# Editing a minibinder against ribosomal RNA small subunit methyltransferase G

The target was ribosomal RNA small subunit methyltransferase G from Herminiimonas arsenicoxydans.

Target sequence: MKAFDRPALTAILVEGARGLSLTLSEAQITKLIDYLALMVKWNSVYNLTAVRDPLQMVTQHLLDSLAAVSAFAGAKNVLDVGAGGGLPGIVLAIWAAEAEPEMRVSLIDTVHKKTAFLTQVKAELGLANVSVHTARVEQWNAPHKFDVITSRAFAELNDFVNWSGHLLDEGGEFIALKGVAPDTEVAHLPAGWKVREVRPLQVPTLQAERHLIFIERG

Starting binder: QAPLTDEQVFRLQNKHLLSPGSDDDEDEEDTPEGRARRRARYLALSPEKRAEVREILYDLFGPQ

Here is the predicted structure of the unmutated complex.
């Protein structure tokens, strides 16, 4: 396995964050790079993600998630459904610890391998604002509702809102991270849900399309 | 620091449904067949990768 080149990864992260108009603290940068280091270590034996190159992890995982964090400003209780290796939820939590200190991020996934990894990430990085849950979201009886429910690559939008909607606060919204604009999925949203906004994102050094889809009751 | 024994690894992998080297989440079943698969996958790893598994499990679940 290639050596984990922290200075090179840090430089790409800092430059990409600058392109997003984000100034990350030294603590945030350290935690983001430590998160990647844990992911590389786990990937060596537990196949967490298809992206194996640490340089690609900075762009396709860290910067991809960082491009979305400002959309969560003001949220208090965020749920990341199908959290997987922790994207966007772990990145959001690292950012929010300083930028939105009242924000709490819950990560849920059905796969024990994923939630075991996320539990180690929380513990090693000292993420007091994170909780990790192993459950099917449609059957999960959470201790409270959420003002934002988010997902990256979890499900099509209709399944996402149908399975998770019982957990959303009355004034809350879904934020789905998608690649191409999901016109067909938007057209097939179930009754009672509507798109508030389709927001294109520009992710530095990533040449693929990215969009945030904001969904509210109505 | 003493590395985990193979028996400790199997116990932790079965308790937490962790299957090394698997792309398929169906190995997450707590059945005799699932336990046998997890054991076989661990034993099929190189010595270097078995050491990495032990380190991960110790860091996550070890006696602190």
């Amino acid at each position: 396995m290639k050596a984990f080149d922290r200075p090179a990864l840090t430089a790409i992260l800092v430059e990409g964050a600058r392109g997003l108009s984000l100034t990350l603290s030294e603590a945030q940068i350290t935690k983001l790079i430590d998160y990647l280091a844990l992911m590389v270590k786990w990937n060596s034996v537990y196949n967490l993600t298809a992206v194996r190159d640490p340089l690609q992890m900075v762009t396709q995982h860290l910067l991809d998630s960082l491009a979305a964090v400002s959309a969560f400003a003001g949220a208090k209780n965020v749920l990341d459904v199908g959290a997987g290796g922790g994207l966007p939820g772990i990145v959001l939590a690292i950012w929010a610890a300083e930028a939105e200190p009242e924000m709490r991020v819950s990560l849920i996934d059905t796969v024990h391998k994923k939630t075991a990894f996320l539990t180690q990430v929380k513990a090693e990085l000292g993420l007091a604002n994170v909780s990790v849950h192993t459950a099917r979201v449609e059957q999960w009886n959470a201790p409270h509702k959420f003002d934002v429910i988010t997902s990256r690559a979890f499900a099509e939008l209709n399944d996402f809102v149908n399975w998770s909607g019982h957990l959303l606060d009355e004034g809350g919204e879904f934020i789905a991270l998608k690649g191409v604009a999901p016109d067909t999925e938007v057209a097939h949203l179930p009754a009672g849900w509507k798109v508030r906004e389709v927001r294109p994102l520009q992710v530095p050094t990533l040449q693929a399309e990215r969009h945030l889809i904001f969904i509210e009751r109505g | 620091q003493a590395p985990l024994t193979d028996e400790q690894v199997f116990r932790l992998q079965n308790k937490h449904l962790l299957s090394p080297g698997s792309d398929d989440d169906e190995d997450e079943e707590d059945t005799p067949e699932g336990r046998a698969r997890r054991r076989a996958r661990y034993l099929a790893l190189s010595p270097e990768k078995r050491a990495e598994v032990r380190e991960i499990l110790y860091d996550l679940f070890g006696p602190q």

Every structure and effect reported here was computed rather than measured.

## 1. D24M

Binder D24 lay in a loop, with no assignable contacts because the starting design could not be placed reliably. With D24M, the binder was predicted to rank above the starting design, and it became the current lead. M24 packed against target N47, L48, T49 and A50. A flexible, nonpolar side chain probably suited this target loop better than a short, charged one.

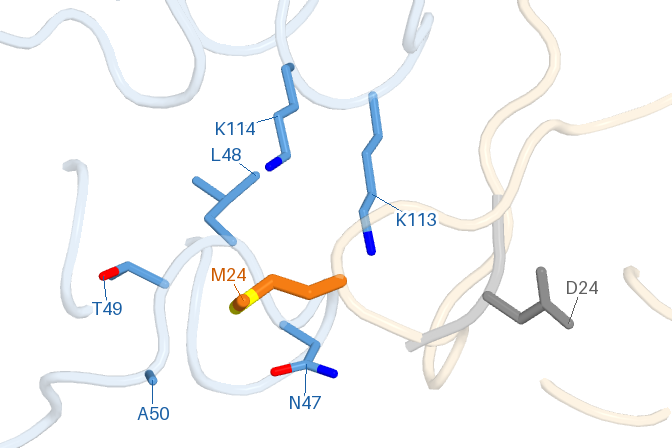
D24M beside target N47 to A50, with the old side chain overlaid in gray, the new one in orange and target residues in blue. Throughout, dashed lines are the polar contacts of just the one model drawn; some don't hold up in repeat predictions, and the text doesn't count them.

## 2. L18I, V53M, L60P

Binder loop residue L18 touched target Y46, K113 and A116. In helix 3, V53 met target V45, and L60 met target W42 and Q120. Predicted binding fell far below the current lead's. No dependable pose remained. Proline disrupts helices, making L60P a suspect, though untested alone.

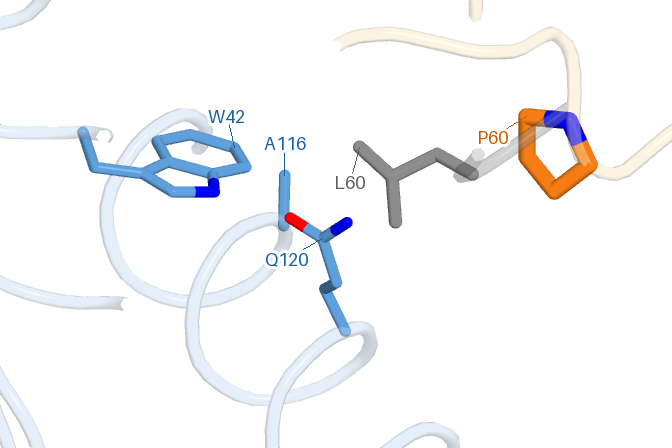
L60P overlaid on the earlier pose, near target W42, A116 and Q120.

## 3. L17I, K49P

Binder loop residue L17 rested on target H112. K49, in helix 3, hydrogen-bonded to the target's S44 backbone and touched its V45. The pair appeared to impair predicted binding. Placement became uncertain, perhaps because proline could not supply lysine's hydrogen bond, or because isoleucine fitted differently.

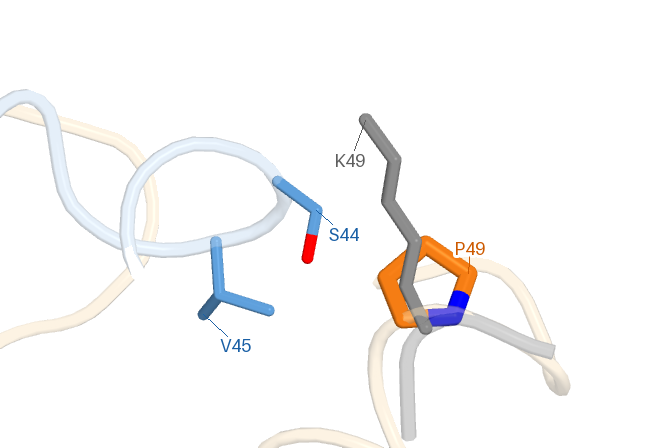
K49P with target S44 and V45.

## 4. S22L, E52S, I56Y

Binder loop residue S22 hydrogen-bonded to target N47 and K113. In helix 3, E52 bonded to target S44, and I56 lay against target K41, W42 and Y46. The variant was predicted to bind far worse. It had no reliable pose; tyrosine may have crowded the aromatic patch, and leucine lacked serine's hydroxyl.

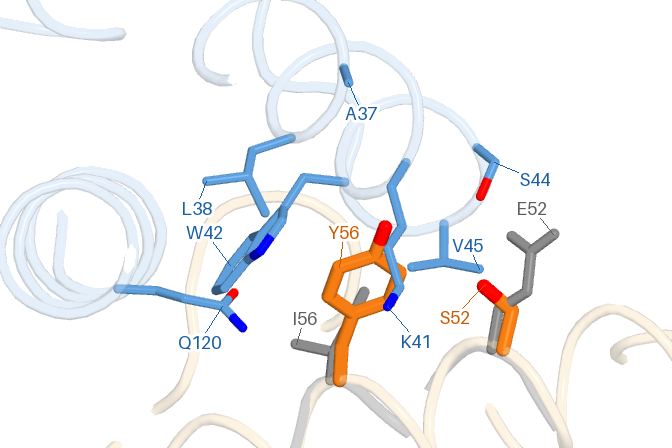
I56Y and E52S overlaid on the earlier pose, near target K41, W42 and S44.

## 5. E52I, V53A

In binder helix 3, E52 hydrogen-bonded to target S44, and V53 touched target V45. With these edits, the binder likely ranked above the current lead in predicted binding, and both were kept. I52 packed on target K41 and V45, while A53 still reached V45. Nonpolar contact with the valine and the lysine's carbon chain may have outweighed the hydrogen bonds lost here and at binder S22 and D23.

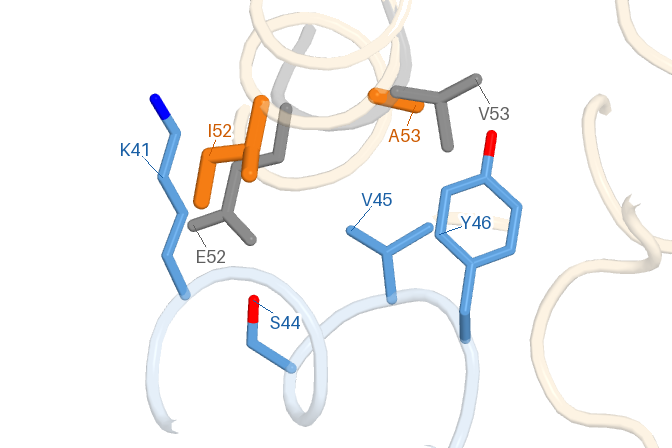
E52I and V53A beside target K41, S44 and V45.

## 6. S22D, A53I, L57F

The backbone of binder S22 bonded to target K113. In helix 3, A53 touched target V45, and L57 grazed target Y46. Binding was expected to decrease relative to the current lead. D22 bonded to target N47 instead, while I53 and F57 gained no partners. Binder Q13, L18 and P20 all left target Y46, which plausibly outweighed new contacts elsewhere.

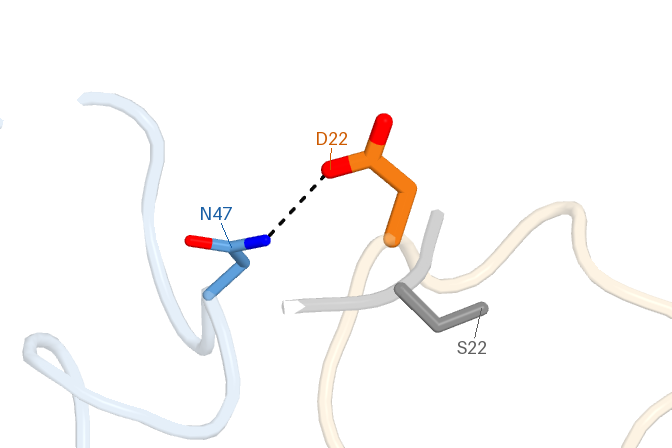
S22D with target N47.

## 7. G21V, S22G, L45A

In the binder's loops, the G21 backbone bonded to target V45 and N47, the S22 backbone bonded to target K113, and L45 brushed target V45. The edits appeared to weaken modelled binding. V21 kept only the V45 bond, and G22 switched to N47. Binder A45 and A53 lost touch with V45, so thinner packing may have contributed.

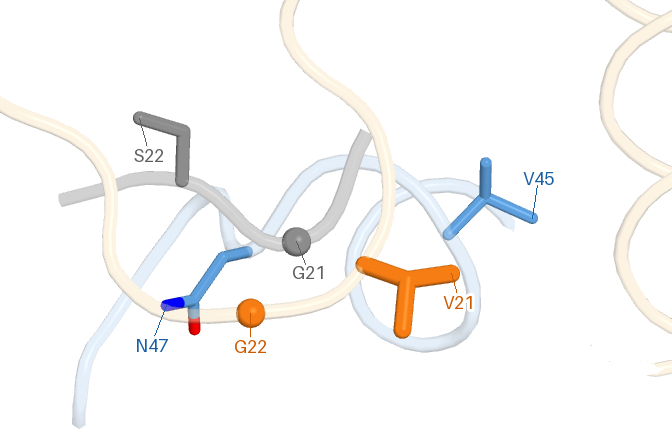
G21V and S22G with target V45 and N47.

## 8. L18G

Binder L18 nestled against target W42, Y46 and K113. Glycine here made the binder bind worse in the prediction. The pose shifted, G18 made only a backbone bond to target H112, and binder P20 and G21 lost contacts with target Y46 and V45. This lone edit suggested that a hydrophobic side chain at 18 anchored the loop.

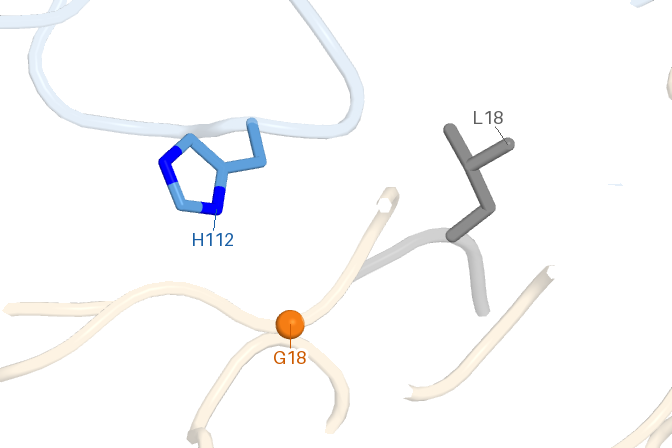
L18G near target H112, with the old binder overlaid on the new pose.

## 9. L18I, D27E

Binder L18 contacted target W42, Y46 and K113, whereas D27, further along the loop, had no stable partner. With both edits, the binder was predicted to rank far above the current lead and replaced it. I18 packed on target H112 and K113. E27 hydrogen-bonded to target T110 and formed a salt bridge with target R136. Glutamate's extra carbon probably supplied the reach, though neither edit was tested alone.

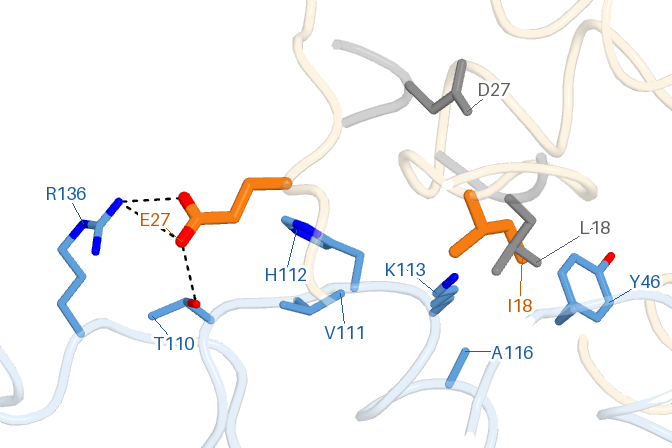
L18I and D27E with target T110, H112, K113 and R136.

## 10. S19L, I52E, L60K

Binder loop residue S19 skimmed target Y46. In helix 3, I52 touched target K41 and V45, and L60 touched target W42, A116 and Q120. Binding was expected to drop sharply. No convincing pose emerged. Two nonpolar contacts had become charged; since earlier posed designs had tolerated E52, lysine at 60 was the stronger suspect.

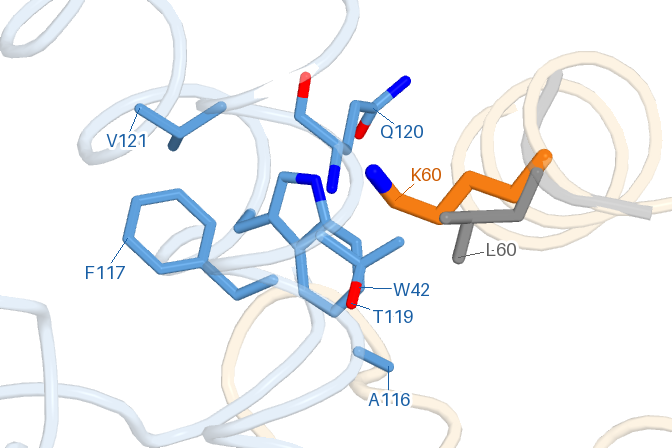
L60K overlaid on the earlier pose, near target W42, A116 and Q120.

## 11. I18W, M24Y

Binder I18 touched target H112 and K113. M24 covered target N47 to A50, its backbone bonding to target K114. The two aromatics appeared to impair predicted binding. W18 reached target W42, Y46, K113 and A116, but Y24 kept only N47 and L48, and binder D25 lost its salt bridge to K114. The rigid rings may have fitted the loop less well.

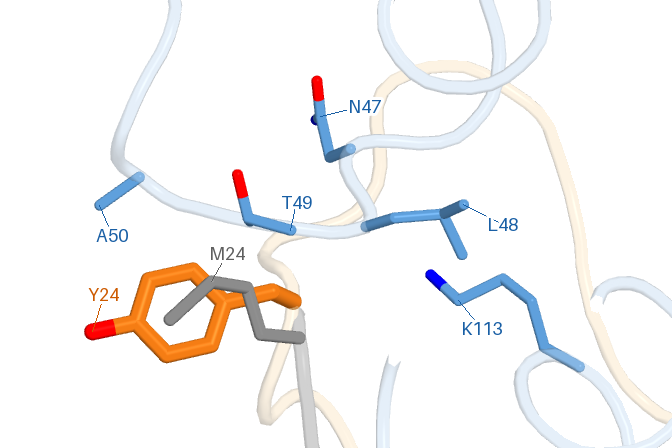
M24Y with target N47 to A50.

## 12. D23L

Binder loop residue D23 bonded to target K113 through its backbone. The edit left the binder with far worse predicted binding. L23 kept that bond and packing elsewhere even increased, so the contacts did not explain the result. Aspartate may have supported the loop's shape or complemented nearby target lysines.

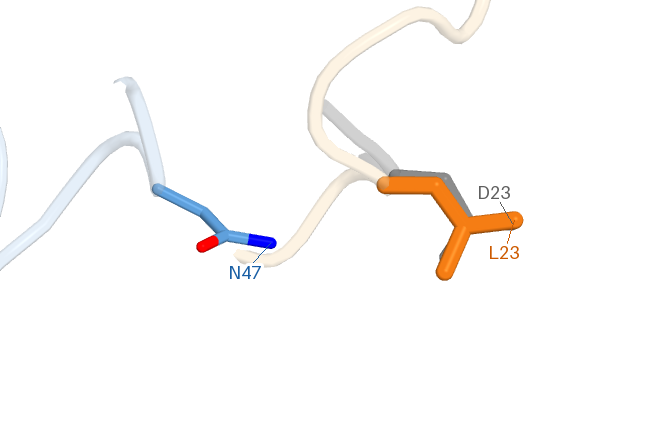
D23L near target N47.

## 13. N14D, G21L, A53V

Binder N14, in helix 1, had no lasting contact. Loop residue G21 grazed target V45, and helix 3 residue A53 grazed target V45 and Y46. With these edits, the binder was predicted to outrank the current lead, and all three were kept. D14 remained unengaged, L21 made a backbone-to-backbone bond with V45, and V53 packed against it. Binder I18 also reached target W42. A snugger fit around V45 was plausible, though no edit was isolated.

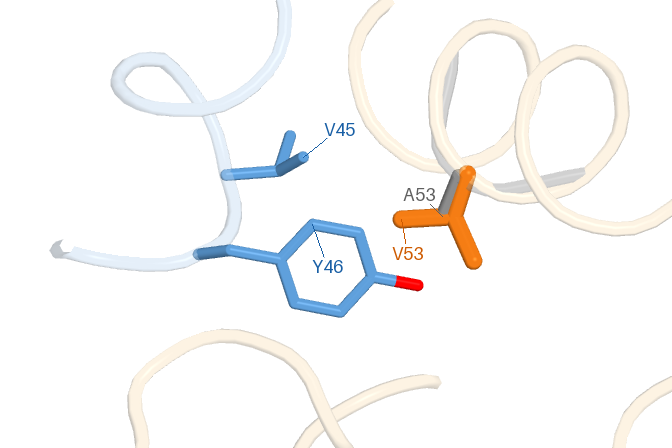
A53V with target V45 and Y46.

## 14. I18S, P20Y, E26V

In the binder loop, I18 packed on target W42, Y46 and K113, P20 lay on target V45 and Y46, and E26 brushed target V111. Binding was expected to decrease greatly. The pose moved, S18 made only a backbone bond to target H112, and Y20 and V26 held no contacts. The resemblance to L18G suggested a lost hydrophobic anchor.

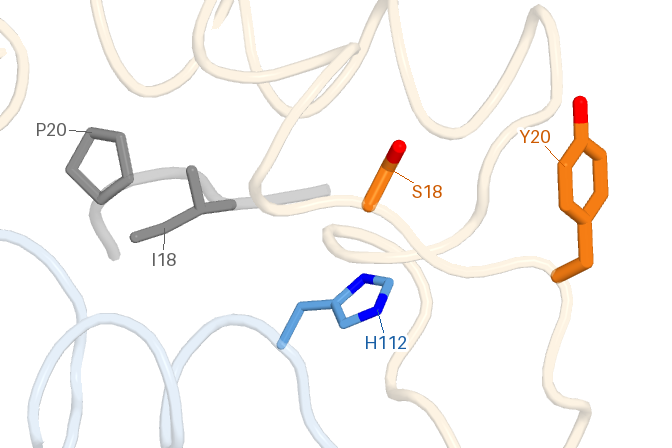
I18S and P20Y near target H112, with the old binder overlaid on the new pose.

## 15. E27A, L60F

Binder E27 engaged target T110 and R136, while L60 packed on target W42, A116, T119 and Q120. The pair appeared to impair predicted binding severely. A27 had no steady partner, and F60 no longer touched W42. The missing salt bridge, the poorer fit of a flat ring, or both could have been responsible.

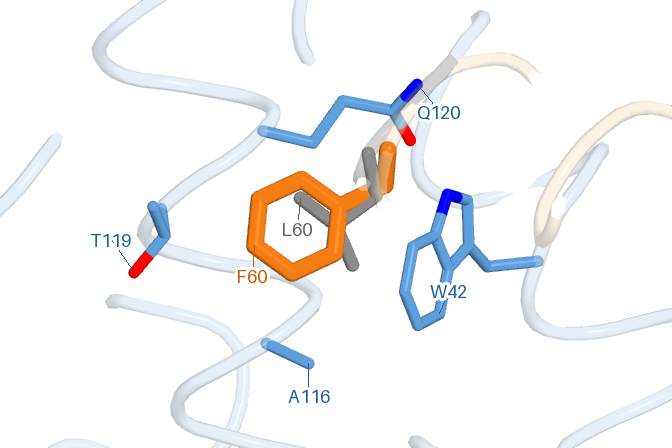
L60F with target W42, A116, T119 and Q120.

## 16. P20M, E26W, V53I

Binder P20 touched target V45 and Y46, E26 just reached target V111, and V53 met V45. This variant was modelled as a far poorer binder. Its placement was unreliable. I53 had allowed a pose before, so suspicion fell on losing proline's rigidity or adding a bulky tryptophan to the loop.

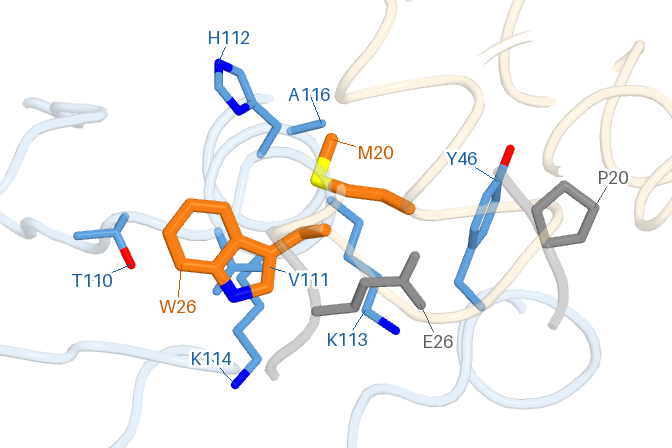
P20M and E26W overlaid on the earlier pose, near target Y46 and V111.

## 17. I18K, F61Q

Binder I18 sat against target W42, Y46 and K113, and F61, in helix 3, brushed target A116. With these edits, predicted binding ranked far below the current lead's. The pose shifted, K18 moved to target H112, and Q61 had no stable contact. Lysine's charge probably suited neither the aromatic patch nor nearby target K113.

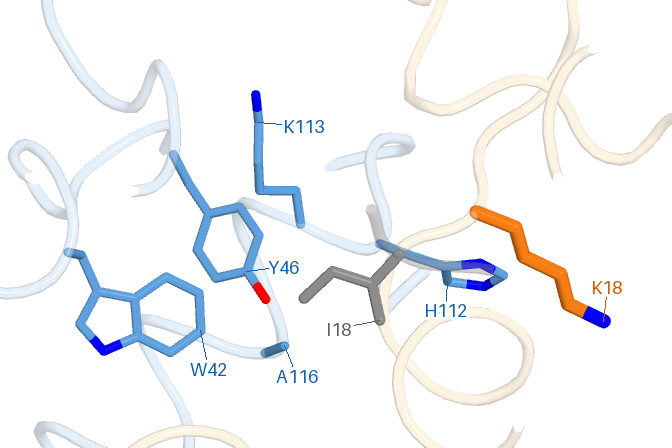
I18K with target W42, Y46, H112 and K113.

## What the predictions favor

The best design was variant 13, with a confident modelled interface and far better predicted binding than the start. It carried N14D, L18I, G21L, D24M, D27E and E52I; position 53 had returned to valine.

Final binder: QAPLTDEQVFRLQDKHLISPLSDMDEEEEDTPEGRARRRARYLALSPEKRAIVREILYDLFGPQ

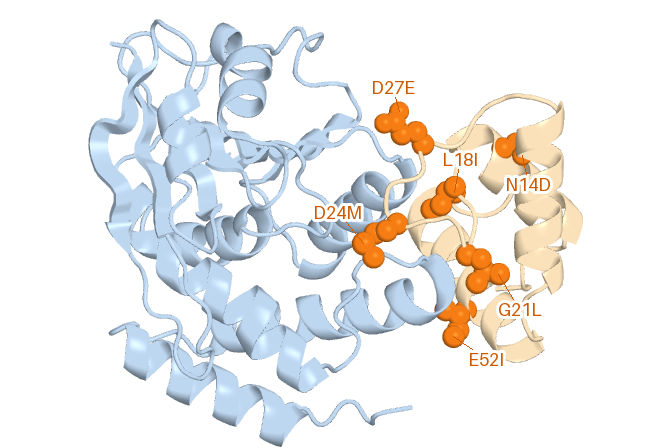
The final complex, with the target pale blue, the binder pale orange and side chains differing from the start as orange spheres.

The predictions favored nonpolar cover over target W42, V45 and Y46. The binder loop supplied isoleucine or leucine at 18 and proline at 20, while helix 3 supplied I52, V53, I56 and L60. Binder L17 rested on target H112, and methionine at 24 lay along target N47 to A50.

Polar contacts completed the modelled interface. The binder backbone from 21 to 24 bonded to target V45, N47, K113 and K114, and binder K49 bonded to target S44. Acidic binder residues met target bases: D25 with K114, E27 with R136, and E55 with K41. Aspartate was also preferred to leucine at 23, for unclear reasons.

The predictions disfavored stripping the side chain from 18 or making it polar, putting proline in helix 3, replacing L60 or S22, and adding aromatics at 20, 24 or 56. Most of these warnings came from combined edits, so they remain less certain than those from L18G and D23L.